This document concerns the serine/threonine-protein kinase PAK 3-like from Passeriformes and a 71-residue minibinder designed against it.

Target sequence: MVNIENPRTKYTELENIGSGTFGEVCRALDTATGGEVAIKKINLQGLRKKGLRVNELMVLKKNRNPNVVTCLDSYLVDEQLWLVMEYMDGGTLSDVISQTHLSEDEMAAISRECLQGLDFLHSNHVIHRDVKSCNILLGMDGSVKLGQCILG

Starting binder sequence: QFSFSDFDGDFALYILVAYGAFYVNYERGRFSEEEKRRIRSILEWLLEEAREEGAPESVIRLLERLIRILR

This is the structural model for those sequences.
């Protein structure tokens, strides 16, 4: 379900961390808990072209998996859909391999985690959209998760 | 062997999972028969998407090879 509350009272934006085809991604602070989140802002015109993305979002909010980034909440703001997601503080795999060496065993472990995430998405019929562009996100705790692939 | 530069574009996830599954099967231990079936199903799904999206022939051949190995 998409909230009607104003998310600007619940989150303080800290920095832009990326841009996508339909909008931006920022790091933000949850004012109630002090925890970090990522907010993906998706232009509604792009959403209307794709039609059924809302049903896929509901599946991901309802069915959680440790290898897929969790959607915590969603809002309609200024002609945009805002998806509030868990923040992955280790960045993308692409960023990591540009800065450091990963062993074959480390790459295989990451691949195995990604396979588990893909299995979840495939089993829940979420997926026929944008898997080819899905980001691989890392946590400083060693966690490996697929980014939200439902909106490109 | 693959190189880190292979992760710069579309289909990077496909390449990673194909090589990782192959490497784990060869280097660490065998998948159970149930794991093989699930992974093969995922790879077949990715292969269909790769063909529809016009993936490079190298990506398609990699996926086809791994599906055969996991049969």
């Amino acid at each position: 379900m998409v909230n009607i509350e104003n998310p600007r009272t619940k989150y303080t934006e800290l920095e832009n961390i990326g841009s996508g085809t339909f909008g931006e991604v920022c790091r933000a602070l949850d004012t109630a808990t002090g925890g970090e989140v990522a907010i993906k802002k998706i232009n509604l015109q792009g959403l209307r072209k794709k039609g059924l993305r809302v049903n896929e979002l509901m599946v991901l909010k309802k069915n959680r998996n440790p290898n897929v980034v969790t959607c915590l909440d969603s809002y309609l703001v200024d002609e945009q859909l805002w998806l509030v997601m868990e923040y992955m503080d280790g960045g993308t795999l692409s960023d990591v391999i540009s800065q450091t060496h990963l062993s074959e065993d480390e790459m295989a472990a990451i691949s195995r985690e990604c396979l588990q995430g893909l299995d979840f998405l495939h089993s829940n019929h979420v997926i026929h959209r944008d898997v080819k562009s899905c980001n691989i996100l890392l946590g400083m705790d060693g966690s490996v998760k697929l980014g939200q692939c439902i909106l490109g | 062997q693959f190189s880190f530069s292979d992760f710069d574009g579309d289909f990077a996830l496909y390449i990673l999972v194909a090589y990782g599954a192959f490497y784990v099967n060869y280097e660490r231990g065998r998948f159970s028969e149930e794991e093989k079936r699930r992974i093969r199903s995922i790879l077949e799904w990715l292969l269909e998407e790769a063909r529809e999206e016009g993936a490079p022939e190298s990506v398609i051949r990699l996926l086809e090879r791994l599906i055969r190995i996991l049969r």

Every structure here, and every statement about how well a variant binds, comes from computer prediction and not from a laboratory measurement.

The starting binder is the first working design. What happens when Tyr19, in the binder's helix 1, becomes tryptophan, as the single replacement Tyr19Trp?

Prediction: Tyr19Trp is predicted to improve binding by a large margin, and it becomes the working design. The binder's Tyr19 has no steady contact with the target, while Trp19 packs against the target's Glu104, Met107 and Ala108. A likely reason is that the larger aromatic ring covers target surface that tyrosine leaves open.

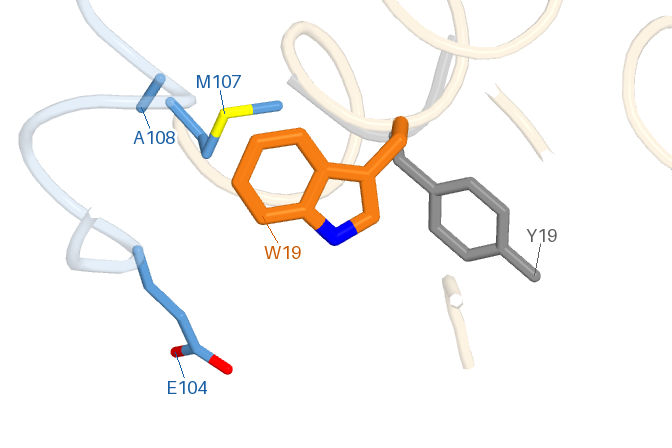
Close-up of Tyr19Trp, with the old side chain in gray, the new one in orange and the target's Glu104, Met107 and Ala108 in blue. Throughout, dashed lines are the polar contacts of just the one model drawn; the text counts only contacts that most of the models share.

Next come three replacements at once, Phe4Tyr/Gly9Phe/Tyr14Asn, the first two in the loop before helix 1 and the third in helix 1. Does this variant hold its place on the target?

Prediction: the variant ranks far worse, and the working design stays as it is. In the working design, Phe4 packs on the target's Ile97, Gly9 only grazes Lys132, and Tyr14 lies against Val131 and Lys132. With the replacements, the model finds no dependable placement for the binder, so no new contacts can be read. Asn14 is smaller than tyrosine and has no ring, which may weaken the cover over Val131, but the three changes cannot be separated here.

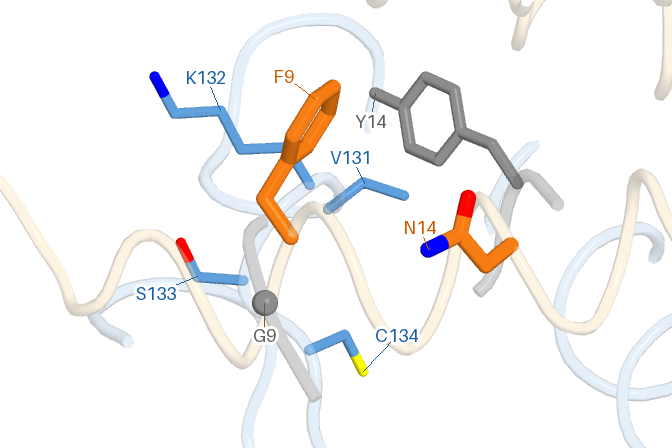
Close-up of Tyr14Asn and Gly9Phe, with the variant laid onto the earlier design's pose and the target's Val131, Lys132, Ser133 and Cys134 drawn.

Now consider Val17Leu/Val24Asn/Glu52Arg, two replacements in helix 1 and one in helix 2. What do they do together?

Prediction: this variant is expected to enhance affinity, a plain gain, and it becomes the working design. Val17 packs on the target's Cys114, Leu115 and Leu118; Leu17 packs on Ser111 and Cys114, and its backbone hydrogen-bonds to Ser111. Val24 merely brushes Arg112, whereas the side chain of Asn24 hydrogen-bonds to the backbone of Ala108, a polar link that valine's side chain cannot make. Arg52 is harder to credit, since it sits near the target's Arg129, which carries the same charge. Elsewhere, the binder's Phe2 gains Met107 and Leu13 gains Val131 and Lys132, while Phe7 and Phe11 lose contacts. The gain belongs to the set, not to any one member.

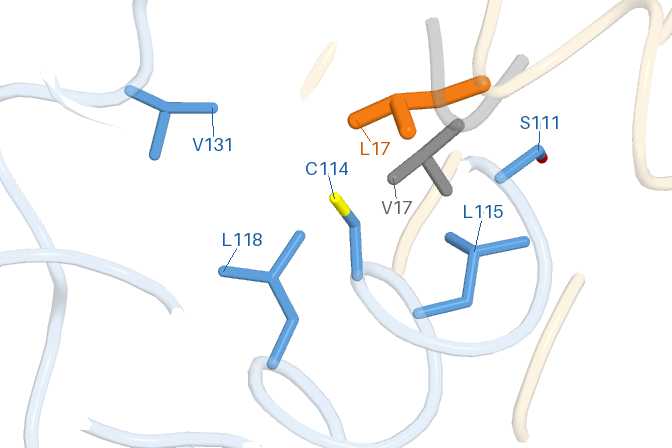
Close-up of Val17Leu, with the target's Ser111, Cys114, Leu115, Leu118 and Val131 drawn.

Three positions in helix 1 change in the next variant, Leu13Val/Gly20Ser/Asn24Lys. Is the helix tolerant of them?

Prediction: predicted affinity falls sharply, and the working design is kept. Before the change, Leu13 packs on the target's Val131, Lys132 and Ile136, Gly20 just reaches Ser111, and Asn24 hydrogen-bonds to the backbone of Ala108. Afterwards the predicted complex is too uncertain to show what replaces them. Val13 is still oily but smaller than leucine, so it may fill less of the space beside Val131 and Ile136. Which replacement does most harm remains open.

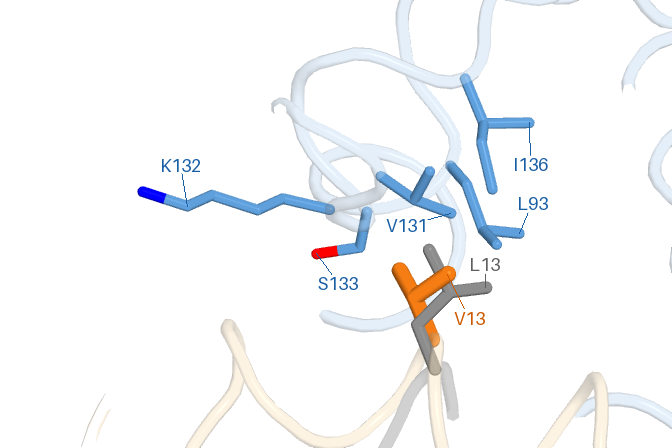
Close-up of Leu13Val, with the target's Leu93, Val131, Lys132, Ser133 and Ile136 drawn.

What if the same helix loses two aromatic rings and a polar side chain, in Trp19Ile/Tyr23Ile/Asn24Ala?

Prediction: the variant is predicted to be strongly deleterious, and nothing is carried forward. In the working design, Trp19 covers the target's Glu104, Met107 and Ala108. Tyr23 packs on Glu104 and Ala108 and hydrogen-bonds to Asp105, and Asn24 holds the backbone of Ala108. The model cannot place the new variant with confidence. Isoleucine and alanine side chains cannot form hydrogen bonds, so the loss of polar partners at 23 and 24 probably contributes, though the three effects are not isolated.

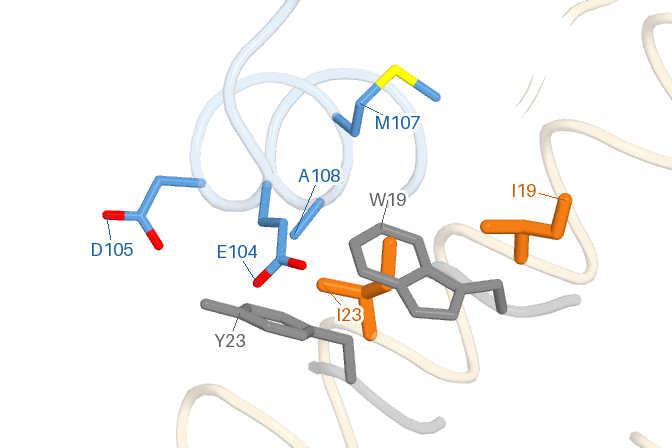
Close-up of Tyr23Ile and Trp19Ile, with the target's Glu104, Asp105, Met107 and Ala108 drawn.

Charge is rearranged next: Leu13Lys and Asn24Glu in helix 1, with Glu49Met in helix 2. How does Leu13Lys/Asn24Glu/Glu49Met fare?

Prediction: it is predicted to impair binding severely, so the working design does not change. Leu13 packs on the target's Val131, Lys132 and Ile136, Asn24 bonds to the backbone of Ala108, and Glu49 forms a salt bridge with Arg129. None of these can be traced in the variant, whose predicted pose is unreliable. One plausible cause is that Lys13 brings a positive charge towards the target's own Lys132, but the other two replacements may matter as much.

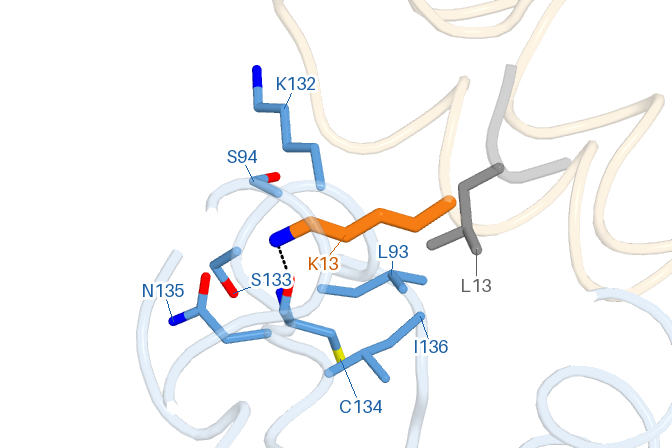
Close-up of Leu13Lys, with the target's Leu93, Ser94, Lys132, Ser133, Cys134, Asn135 and Ile136 drawn.

In Phe4Val/Leu13Ala/Phe31Tyr, two side chains shrink, one in the first loop and one in helix 1, while the loop between the helices gains a hydroxyl group. Better or worse?

Prediction: the variant ranks better, a plain improvement, and all three replacements enter the working design. Val4 keeps the contacts of Phe4 with the target's Ile97 and Met107, perhaps because it is smaller but still oily. Ala13 keeps Lys132 but gives up Val131 and Ile136. Tyr31 now touches Arg112 lightly, where Phe31 has no steady contact. Around them, the binder's Leu16 gains Ile110 and Ser111, and Leu17 exchanges Ser111 for Leu115. The contacts do not show which replacement brings the benefit.

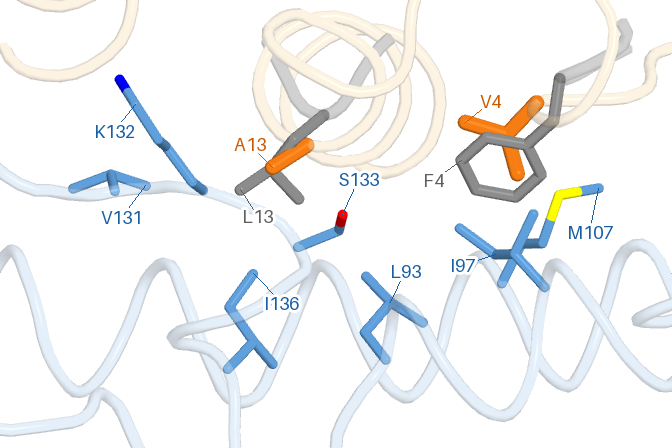
Close-up of Leu13Ala and Phe4Val, with the target's Leu93, Ile97, Met107, Val131, Lys132, Ser133 and Ile136 drawn.

Would more oily surface help? The variant Gln1Leu/Gly20Leu/Ile39Leu places leucine at the start of the first loop, in helix 1 and in helix 2.

Prediction: it is expected to reduce affinity by a large amount, and the working design stands. All three original residues make only light contact: Gln1 with the target's Glu104, Gly20 with Ala108 and Ser111, and Ile39 with Leu115. The variant has no trustworthy predicted pose. Leucine is much larger than glycine, so crowding against Ala108 and Ser111 is a reasonable suspicion, though not one this combined variant can prove.

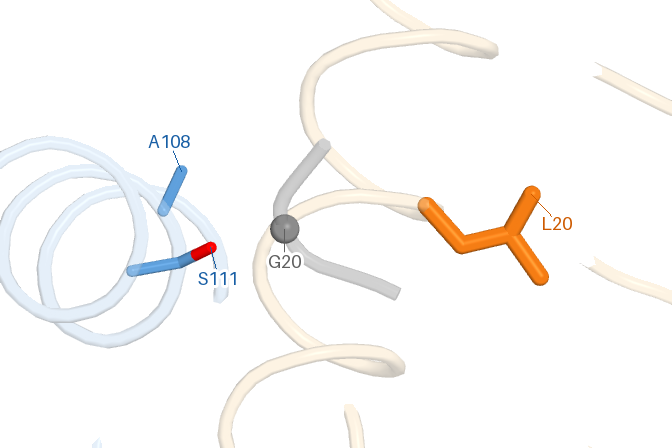
Close-up of Gly20Leu, with the variant laid onto the earlier design's pose and the target's Ala108 and Ser111 drawn.

Now the loops alone are altered, in Phe2Glu/Gly9Lys/Arg30Ala. What follows from adding charge at two positions and removing it at a third?

Prediction: the variant ranks far worse, and the working design remains. This time the new contacts can be read. Phe2 packs on the target's Met107, but Glu2 has no steady partner. Lys9 grazes Ser98 and Ser133, little more than Gly9 does with Ser133 alone. Arg30 brushes Arg112, and Ala30 reaches nothing steadily. The binder's Leu17 also loses Leu115. Replacing an oily ring with a charged side chain beside Met107 is the likeliest single loss, as an inference from a mixed set.

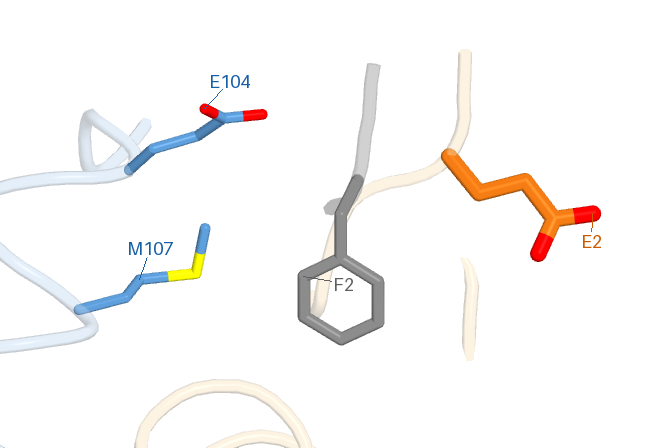
Close-up of Phe2Glu, with the target's Glu104 and Met107 drawn.

Consider Ser5His/Gly20Leu/Glu49Asn, with one replacement in the first loop, one in helix 1 and one in helix 2. Can the interface absorb them?

Prediction: binding is predicted to be badly impaired, and none of the three is kept. Ser5 touches the target's Ile97 lightly, Gly20 lies close to Ala108 and Ser111, and Glu49 packs on Arg129 and forms a salt bridge with it. The variant's own contacts are too uncertain to list. Asparagine is uncharged, so it cannot restore the salt bridge to Arg129, which may be part of the cost.

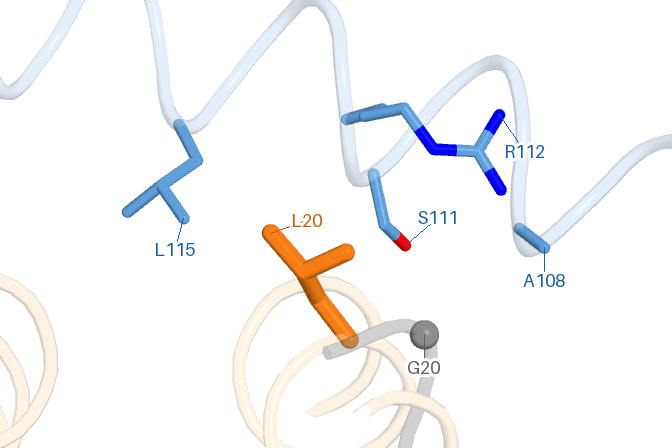
Close-up of Gly20Leu, with the target's Ala108, Ser111, Arg112 and Leu115 drawn.

A single replacement in helix 2, Arg38Lys, swaps one positively charged side chain for another. Does the difference matter?

Prediction: Arg38Lys is predicted to be neutral, and the working design keeps Arg38. Arginine forms a salt bridge with the target's Asp119, while Lys38 only skims that residue. The retained positive charge near Asp119 may explain why so little changes.

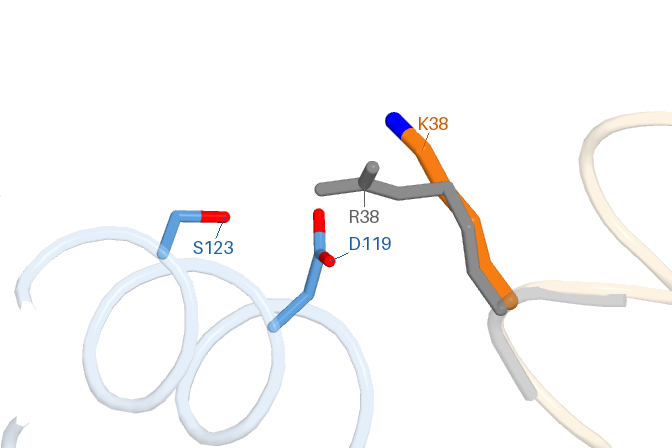
Close-up of Arg38Lys, with the target's Asp119 and Ser123 drawn.

Another single replacement, Ala21Gln, puts a longer, polar side chain in helix 1. Does the extra reach pay?

Prediction: Ala21Gln is predicted to be strongly deleterious, and Ala21 stays. On contacts alone this is surprising. Ala21 barely meets the target's Ser111 and Leu115, whereas Gln21 hydrogen-bonds to Ser111 and packs on Leu115, and the binder's Leu17 gains Ser111 too. The one listed loss is Trp19's packing on Glu104. That seems small beside the fall, so the contacts do not fully explain it. Added contacts, evidently, do not guarantee a better prediction.

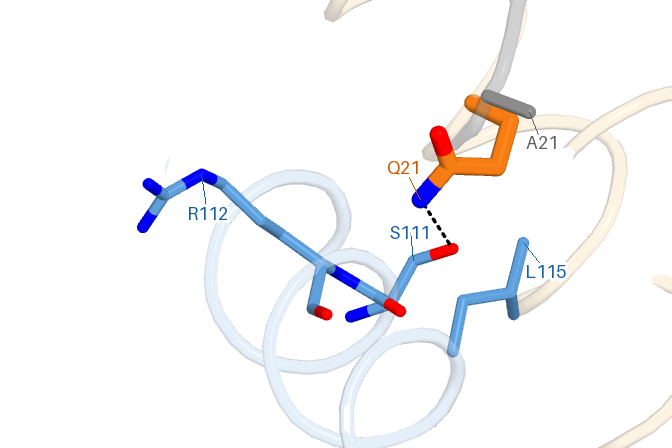
Close-up of Ala21Gln, with the target's Ser111, Arg112 and Leu115 drawn.

What becomes of the oily centre of the binder's surface in Leu16Val/Leu17Thr/Ile42Glu, with two replacements in helix 1 and one in helix 2?

Prediction: predicted affinity drops steeply, and the working design is unchanged. Leu16 packs on the target's Leu93, Met107, Ile110 and Ser111. Leu17 packs on Cys114 and Leu115 while its backbone hydrogen-bonds to Ser111, and Ile42 lies against Leu115, Leu118, Asp119 and His122. The model offers no firm pose for the variant. Glu42 would place a negative charge among leucines and near the like-charged Asp119, a probable but unisolated source of trouble.

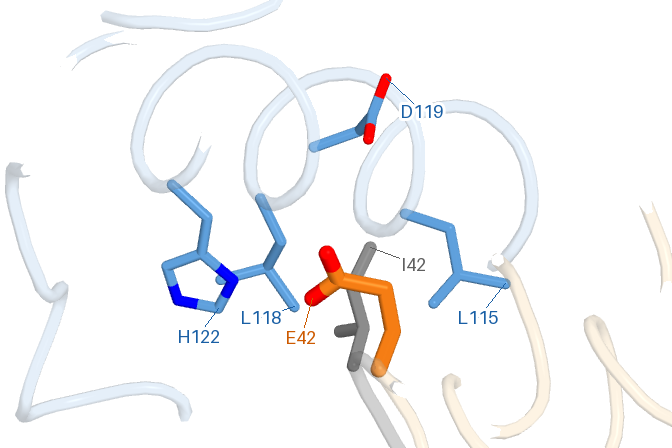
Close-up of Ile42Glu, with the target's Leu115, Leu118, Asp119 and His122 drawn.

The variant Ala13Leu/Tyr23Trp/Glu49Trp returns leucine to position 13 in helix 1 and adds tryptophan to each helix. Is bigger better here?

Prediction: it ranks far worse, and the working design holds. Ala13 packs on the target's Lys132, Tyr23 packs on Glu104 and Ala108 and hydrogen-bonds to Asp105, and Glu49 pairs with Arg129. What the larger side chains would touch is unclear, because the predicted placement is not dependable. Trp49 has no negative charge to offer Arg129, which may account for some of the loss.

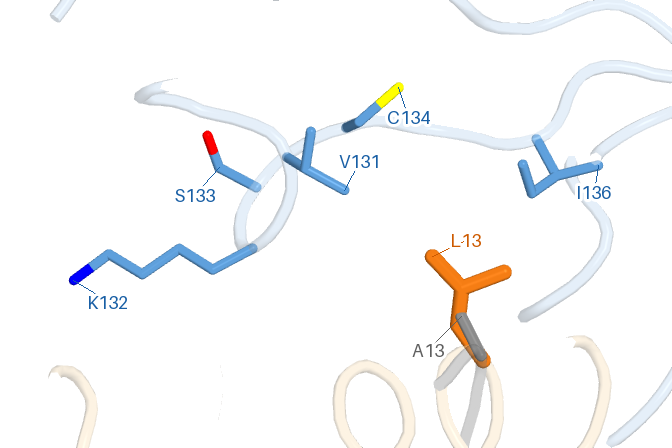
Close-up of Ala13Leu, with the target's Val131, Lys132, Ser133, Cys134 and Ile136 drawn.

Three glutamines arrive together in Asp10Gln/Tyr14Gln/Arg28Gln, one in the first loop and two in helix 1. Can a neutral polar side chain stand in for all three originals?

Prediction: the variant is expected to reduce affinity greatly, so the originals are retained. Asp10 makes slight contact with the target's Lys132, Tyr14 packs on Val131, and Arg28 forms a salt bridge with Asp105. No confident arrangement replaces these. Uncharged glutamine cannot keep the salt bridge to Asp105, a likely contributor among three candidates.

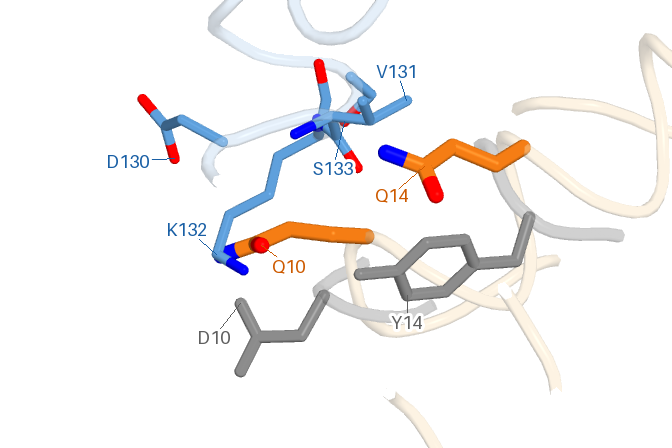
Close-up of Asp10Gln and Tyr14Gln, with the variant laid onto the earlier design's pose and the target's Asp130, Val131, Lys132 and Ser133 drawn.

Next is Leu16Phe/Asn24Gln/Glu49Val, with two replacements in helix 1 and one in helix 2. Do these relatively modest swaps at 16 and 24 leave binding intact?

Prediction: they do not, at least in this company; the variant is predicted to impair binding heavily, and the working design persists. Leu16 sits against the target's Leu93, Met107, Ile110 and Ser111, Asn24 bonds to the backbone of Ala108, and Glu49 pairs with Arg129. The variant's pose is too doubtful to compare contact by contact. Val49 cannot supply the charge that Glu49 offers Arg129, which is one plausible reason.

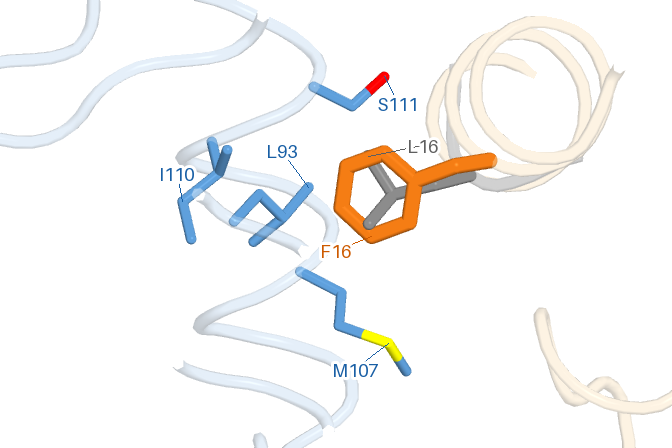
Close-up of Leu16Phe, with the target's Leu93, Met107, Ile110 and Ser111 drawn.

Finally for the first loop, Gly9Phe stands alone. What does a large aromatic side chain do where there was none?

Prediction: Gly9Phe is predicted to be strongly deleterious, and Gly9 is kept. Again the contacts point the other way. Gly9 barely meets the target's Ser133, while Phe9 packs on Ile97 and its backbone hydrogen-bonds to Ser133, and the binder's Leu17 gains Ser111. Nothing listed explains the fall; the added bulk may carry a cost that contacts do not reveal.

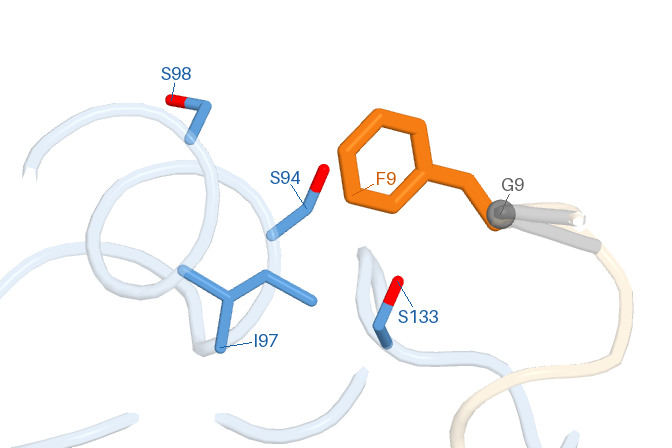
Close-up of Gly9Phe, with the target's Ser94, Ile97, Ser98 and Ser133 drawn.

The overall best is therefore the variant carrying Phe4Val, Leu13Ala, Val17Leu, Tyr19Trp, Val24Asn, Phe31Tyr and Glu52Arg, predicted to bind far better than the starting binder.

Final binder sequence: QFSVSDFDGDFAAYILLAWGAFYNNYERGRYSEEEKRRIRSILEWLLEEARREGAPESVIRLLERLIRILR

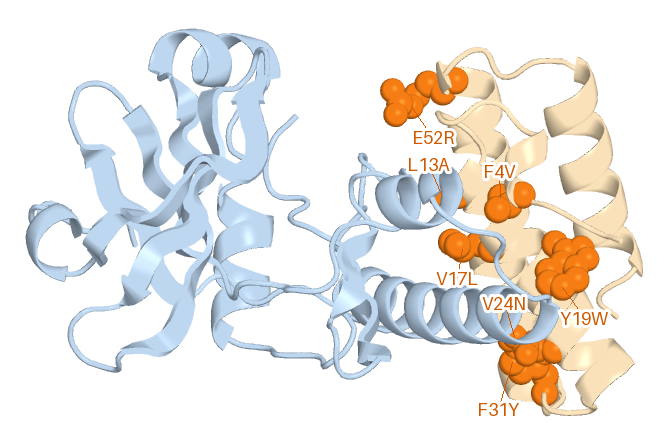
The whole final complex, with the target in pale blue, the binder in pale orange and the side chains that differ from the start as orange spheres.

What, then, does this target want from a binder? The predictions favor an oily strip along helix 1 and helix 2. Leu16, Leu17 and Ile42 face the target's Leu93, Met107, Ile110, Cys114, Leu115 and Leu118, and every variant that alters them after Leu17 is in place ranks far worse, always in combination. Phe2 and Val4 extend the strip over Met107, and the never-altered Trp45 covers Leu118, His122 and Val131.

At the helix 1 end, the clearest single lesson is tryptophan at 19, over Glu104 and Met107. Beside it, Tyr23 and Asn24 offer both packing and hydrogen bonds to Asp105 and the backbone of Ala108. Ile and Trp at 23, and Lys, Ala, Glu and Gln at 24, appear only in losing sets, so these preferences are likely but not isolated.

Around the rim, the predictions favor opposite charges: Arg28 for Asp105, Glu49 for Arg129 and Glu53, never altered, for Lys132. A positive charge at 38 suits Asp119, and lysine there does about as well as arginine. Arg52, near Arg129, is an exception that arrives within a winning set and remains unexplained.

Some positions are best left small. Single replacements argue against phenylalanine at 9 and glutamine at 21, even though both add contacts. Gly20 probably belongs with them, since serine and leucine there occur only in losing sets. Ala13 is less certain: it comes in with a winning set, and a later return to leucine fails alongside two other changes.